Engineer: The target is a YlxR domain-containing protein from an unclassified Arthrobacter: MAAQDSSAHAELTLPNPAVRTCIGCRKATARDQLIRLVRSTNGTGETVALVDVQARMPGRGAWLHPGLECWRLAIKRRAIGRALPGVTNVHAVELFAEEGLPTQA

The starting design is a 65-residue minibinder: HIFKNMSKKEIIKILDNLALIMWSLGLGDEADAVFDEYFAPGIPSKEKMEIVYELLMELIRRKLQ

This is the structural model for those sequences.
């Protein structure tokens, strides 16, 4: 074991529950500054990513800044499937990026 | 090694079910934080999945005390 910061009793390192990593830009950010994605199963048994705006849906989550750059980067780099294993359909995330993000003209 | 004879896919299923249990206990933020640390880079090694399992179980244990 090589995780030795304050090593006297660092047997179990619990993460800070108020901080998340944006899967687009990879920066650690306060949870309330990010939008949650959640893995779900659609009516045909396909594993999909959904946008969980209120962050209340149970299950595995991933997090993104509410800006198009981070969403495009996550989709392009397949970061959603890495963070939420088994996701094969991100259509709801793509649609949200087009219409739900605060992209003012 | 509690996962020695299991595939990563089988282990992920166990961890996914624990996440649902944690959400039912009001520990959703804690579960998300653990998965954020270990799964955001990608699917981790089985050794790291064992660490994730132990973290989730510790959080559940603390909640039930």
């Amino acid at each position: 074991m090589a995780a030795q910061d304050s090593s006297a009793h660092a047997e179990l390192t619990l993460p800070n529950p108020a901080v998340r990593t944006c899967i687009g830009c990879r920066k650690a950010t306060a949870r309330d500054q990010l939008i949650r994605l959640v893995r779900s199963t659609n009516g045909t048994g396909e594993t999909v990513a959904l946008v969980d705006v209120q962050a209340r849906m149970p299950g595995r989550g991933a997090w993104l800044h509410p800006g198009l750059e981070c969403w495009r980067l996550a989709i392009k780099r397949r970061a959603i499937g890495r963070a939420l294993p088994g996701v094969t359909n991100v259509h709801a995330v793509e649609l949200f990026a087009e219409e739900g993000l605060p992209t003012q003209a | 090694h509690i996962f020695k004879n299991m595939s990563k896919k089988e282990i992920i299923k166990i961890l996914d079910n624990l996440a649902l249990i944690m959400w039912s206990l009001g520990l959703g933020d804690e579960a998300d934080a653990v998965f954020d640390e270990y799964f955001a880079p990608g699917i981790p090694s089985k050794e790291k999945m064992e660490i994730v399992y132990e973290l989730l179980m510790e959080l559940i244990r603390r909640k039930l005390q």

What does the site look like?

Analyst: It is rich in arginine. Binder Asp16 pairs with target Arg39 and Arg60, binder Asp29 with Arg20 and Arg31, and binder Asp32 with Arg36. The binder's Trp23 lies against the target loop from Arg56 to Gly59. Every structure and outcome here is a computed prediction, not a laboratory measurement.

Engineer: Asp32, in binder helix 2, also hydrogen-bonds to the target's Gly61 backbone and rests against its Trp63. Should D32L be avoided?

Analyst: Yes, predicted binding drops sharply. No reliable binding pose emerges, probably because leucine can supply neither the charge nor the hydrogen bond.

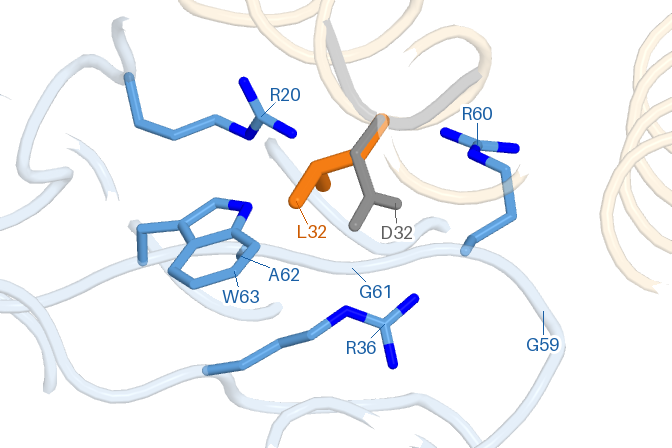
D32L is overlaid on the parent's pose, with the old side chain gray, the new one orange, and target residues including Arg36, Gly61 and Trp63 blue. Each close-up shows one of several predicted models, with close polar atoms joined by dashes; the text counts only contacts that most of the models share.

Engineer: Binder loop residue Ile43 touches target Pro85. Claim: D32L with I43L binds better than the parent sequence. Agree or disagree?

Analyst: Disagree; it is predicted to bind far worse, again without a dependable pose. D32L alone does that, so this round says little about I43L.

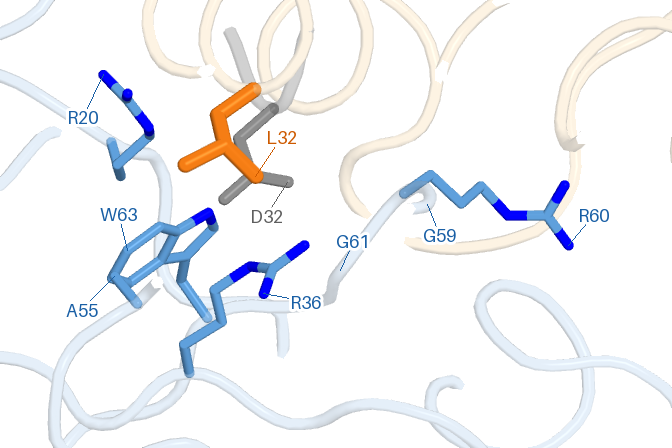
D32L is shown near target Arg20, Arg36 and Trp63.

Engineer: Ala19, in binder helix 1, grazes target Arg60. Can you tell me whether A19W improves or worsens binding?

Analyst: It greatly worsens predicted binding. The binder's placement becomes uncertain; there may be no room for so large a ring.

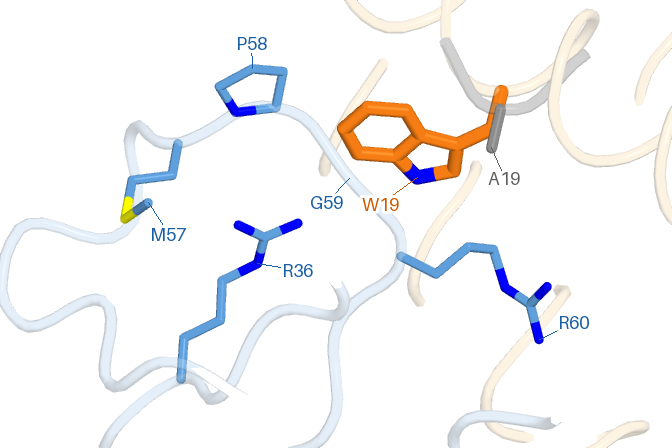
A19W is shown with target Arg36 and Met57 through Arg60.

Engineer: Arg62, in binder helix 3, just brushes target Leu14. Would you be able to tell me whether R62D damages the interface?

Analyst: Binding is expected to hold. Aspartate makes no lasting target contact, suggesting a peripheral position. The parent sequence stays.

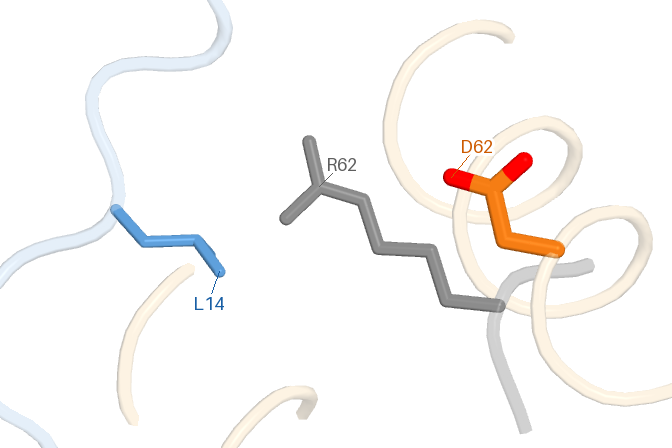
R62D is shown beside target Leu14.

Engineer: Binder loop residue Pro41 lightly touches target Arg26 and Arg82. Would P41D strengthen the grip?

Analyst: Yes, modelled binding strengthens, and P41D joins the parent sequence. The aspartate forms a salt bridge with Arg26, plausibly outweighing the loss of binder Ala40's backbone hydrogen bond to that arginine. Binder Ala33 also gains contact with target Pro17.

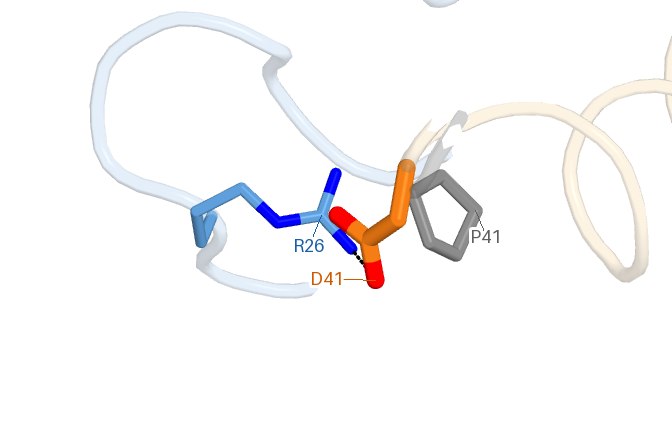
P41D is shown beside target Arg26.

Engineer: Phe39, in the same binder loop, lies against target Arg60 and Pro85. Hypothetically, would F39H make binding worse or better?

Analyst: Worse, by prediction. Histidine only skims target Arg60, Arg82 and Ala83, and binder Ala33 leaves target Pro17. A smaller, more polar ring probably covers this patch less well.

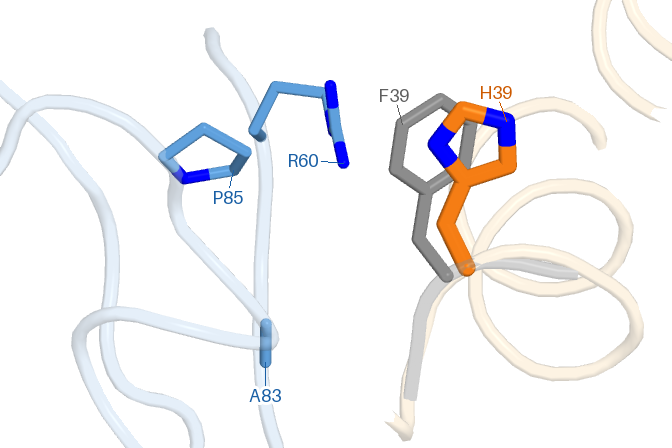
F39H is shown with target Arg60, Ala83 and Pro85.

Engineer: Binder Asp32 still pairs with target Arg36. Should D32R be avoided?

Analyst: Yes, computed binding falls steeply, with no trustworthy pose. A long, positive side chain is probably repelled by the target's arginines.

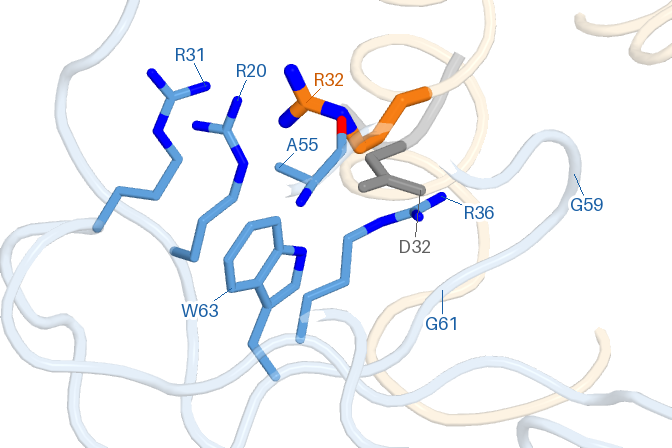
D32R is shown among target Arg20, Arg31, Arg36 and Trp63.

Engineer: Binder loop residue Ser7 has no consistent target contact, while Leu55 in helix 3 touches target Leu12 and Leu14. Claim: S7T with L55Q beats the parent sequence. Agree or disagree?

Analyst: Agree, it is predicted to bind better, and both mutations are carried forward. Thr7 still lacks a stable contact, and Gln55 keeps only Leu14. The contacts don't explain the gain, and neither mutation can be credited alone.

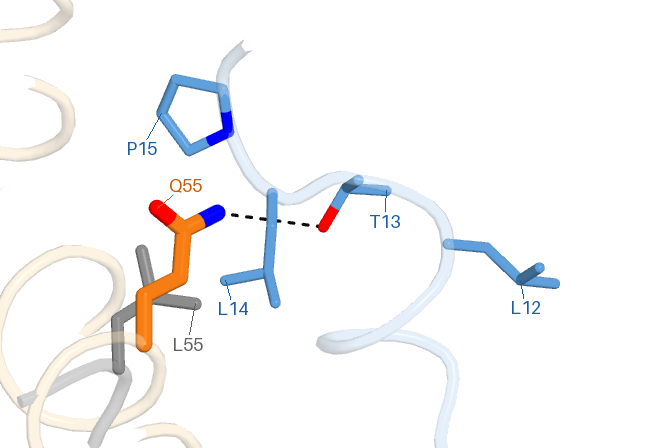
L55Q is shown with target Leu12 through Pro15.

Engineer: Binder loop residue Ala40 scarcely reaches target Ile23, Arg26 and Ala83. Can you tell me whether A40M improves or worsens binding?

Analyst: It improves predicted binding and enters the parent sequence. Methionine settles against target Thr21, Ile23 and Arg26, probably filling space that alanine leaves open. Hydrogen bonds appear between binder Asp32 and target Trp63, and between the backbones of binder Gly42 and target Arg82, while some packing shifts elsewhere.

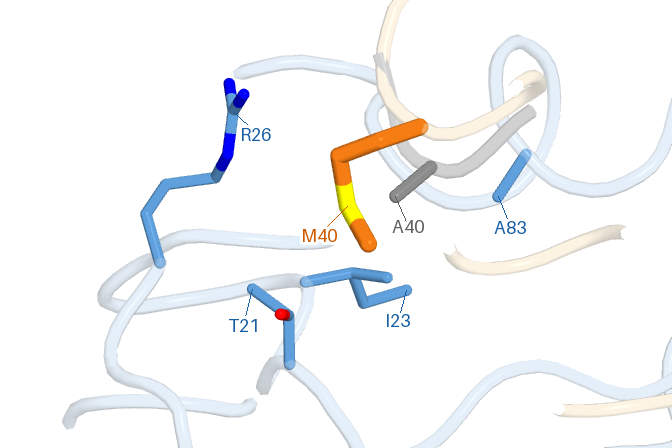
A40M is shown with target Thr21, Ile23, Arg26 and Ala83.

Engineer: Binder Asp41 has its salt bridge to target Arg26. Could you tell me whether D41E damages the interface?

Analyst: Predicted binding holds. Glutamate keeps the bridge, so this loop seems to accommodate either length of acid. The parent sequence retains Asp41.

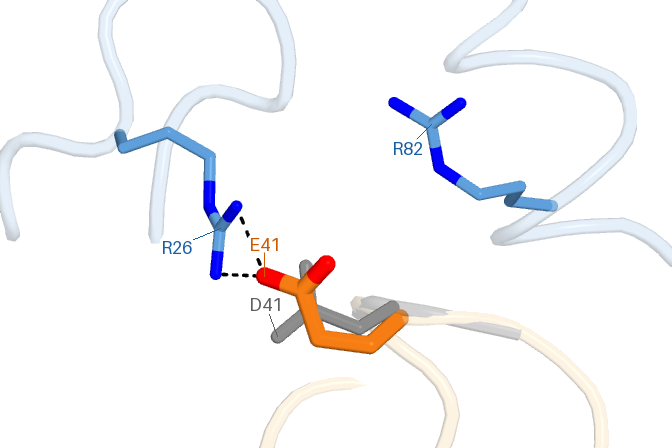
D41E is shown with target Arg26 and Arg82.

Engineer: Binder Asp32 now pairs with target Arg36 and both touches and hydrogen-bonds to Trp63. Would D32E strengthen the grip?

Analyst: No, it weakens the modelled grip. Glutamate bridges target Arg20 and Arg36 and bonds to the Gly61 backbone, but touches Trp63 without the hydrogen bond. Charge alone seems insufficient here; aspartate's shorter reach probably fits better.

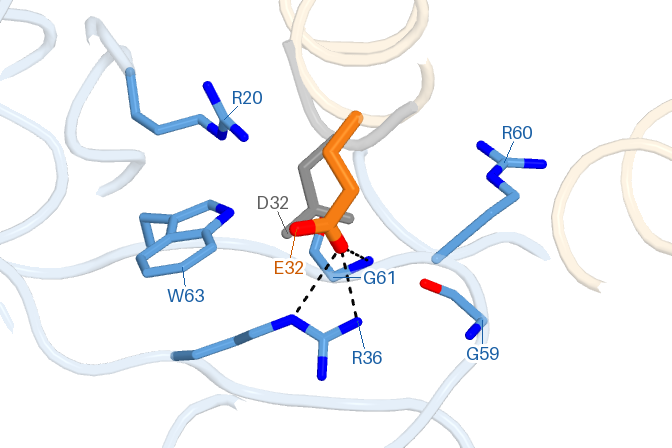
D32E is shown with target Arg20, Arg36, Gly61 and Trp63.

Engineer: Binder Met40 rests on target Thr21, Ile23 and Arg26. Hypothetically, would M40S make binding worse or better?

Analyst: Neither, in the prediction, so Met40 stays. Serine hydrogen-bonds to Arg26 through both backbone and side chain, which may offset the lost packing. Among other shifts, binder Asp41 moves its salt bridge to target Arg82.

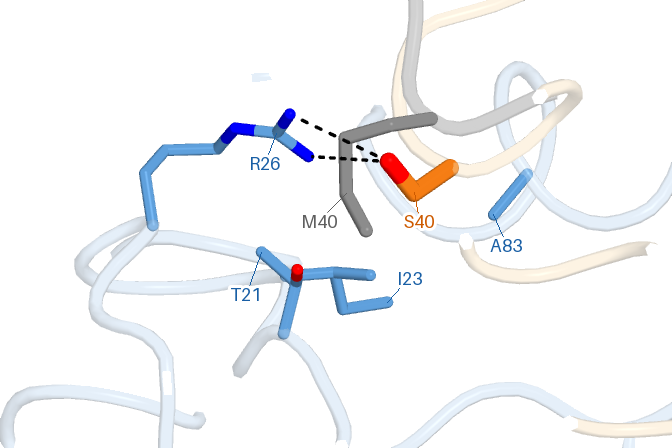
M40S is shown with target Thr21, Ile23, Arg26 and Ala83.

Engineer: Ile12, in binder helix 1, has no persistent target contact in the parent sequence. Should I12M be avoided?

Analyst: Not necessarily; it is predicted to be neutral, and isn't kept. Methionine reaches target Pro85, but that contact apparently adds little.

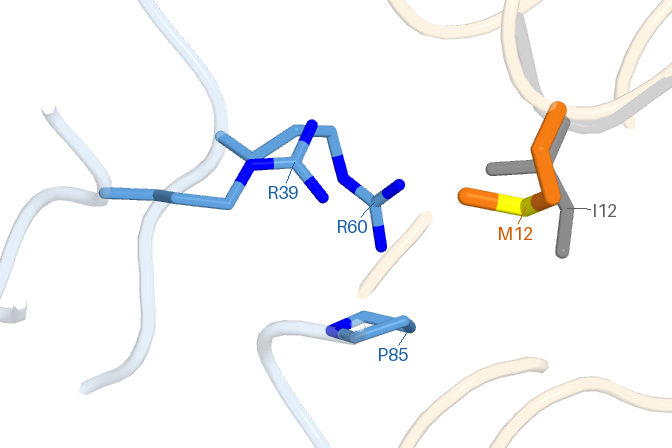
I12M is shown with target Arg39, Arg60 and Pro85.

Engineer: Binder Asp32 engages target Arg36 and Trp63. Claim: the D32S variant binds better than the parent sequence. Agree or disagree?

Analyst: Disagree; its computed binding is far worse. Serine loses both partners and merely leans on target Arg20. A small hydroxyl apparently cannot replace the carboxylate.

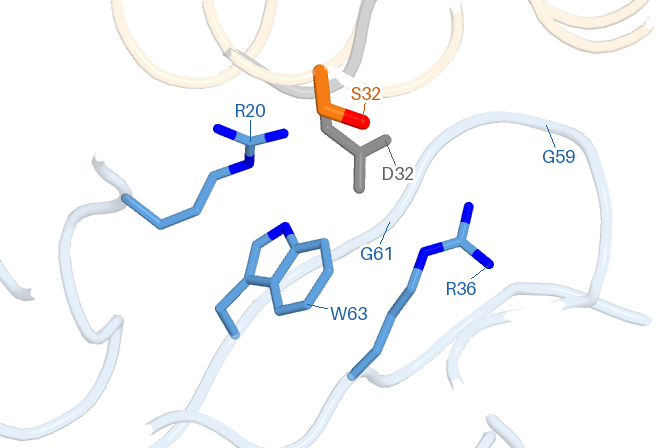
D32S is shown with target Arg20, Arg36 and Trp63.

Engineer: Binder Phe39 still covers target Arg60 and Pro85. Can you tell me whether F39D improves or worsens binding?

Analyst: It severely worsens predicted binding. Aspartate pairs with target Arg26 but gives up the ring's contacts, and binder Asp32 loses target Trp63. Another salt bridge probably cannot repay the missing aromatic surface.

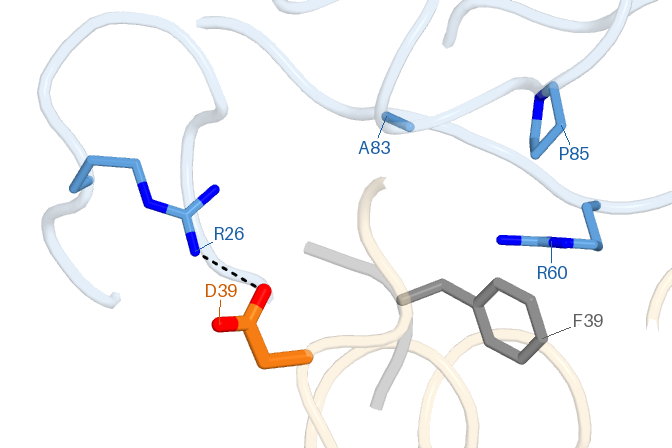
F39D is shown with target Arg26, Arg60, Ala83 and Pro85.

Engineer: Binder Gln55 now hydrogen-bonds to the target's Thr13 backbone and touches its Leu14. Would you be able to tell me whether Q55E damages the interface?

Analyst: Binding is expected to hold. Glutamate keeps the Leu14 contact without the hydrogen bond, suggesting that bond matters little. Gln55 stays.

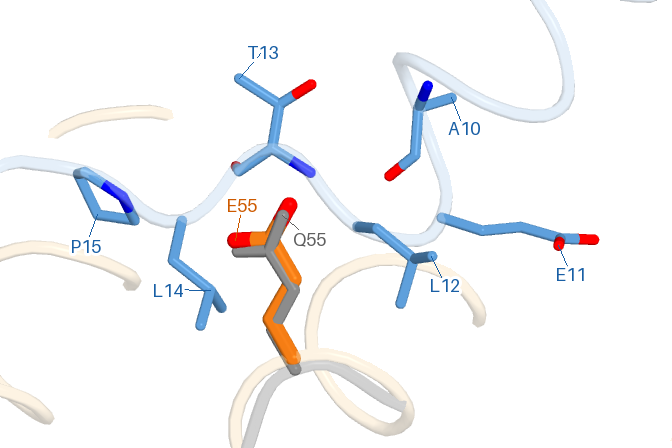
Q55E is shown with target Ala10 through Pro15.

Engineer: Given binder Phe39's contacts with target Arg60 and Pro85, would F39Y strengthen the grip?

Analyst: No, modelled binding stays roughly where it is, and Phe39 remains. Tyrosine preserves both contacts, so the six-membered aromatic ring is likely what counts.

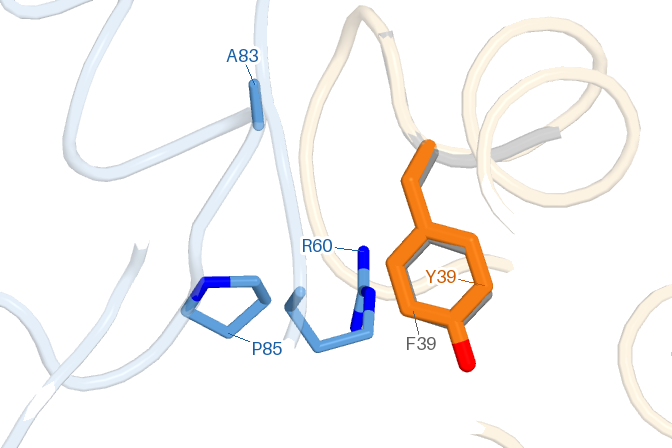
F39Y is shown with target Arg60, Ala83 and Pro85.

Engineer: Which design comes out best overall?

Analyst: The one carrying S7T, A40M, P41D and L55Q. It is predicted to bind far better than the starting design, with a confidently modelled interface. Its sequence is: HIFKNMTKKEIIKILDNLALIMWSLGLGDEADAVFDEYFMDGIPSKEKMEIVYEQLMELIRRKLQ

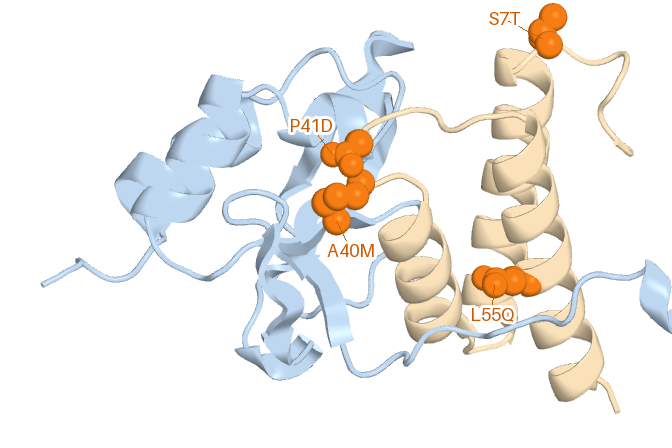
The final complex is shown with the target pale blue, the binder pale orange, and the side chains changed from the start as orange spheres.

Engineer: What does this target want from a binder?

Analyst: The predictions favor well-placed acids facing its arginines, alongside aromatic packing on its loops. Binder position 32 needs aspartate, with even glutamate falling short, and position 39 needs phenylalanine or tyrosine. Position 41 takes either acid, while position 40 works through methionine's packing or serine's hydrogen bonds. The binder's Asp16, Trp23, Asp29 and Asp36 also make central contacts, though no round tests them, and positions 12, 55 and 62 tolerate the mutations tried.

The predictions argue against replacing Asp32, putting a bulky tryptophan at position 19, or trading the ring at 39 for histidine or aspartate. Even on this positive surface, an added acid is a poor exchange for good aromatic packing.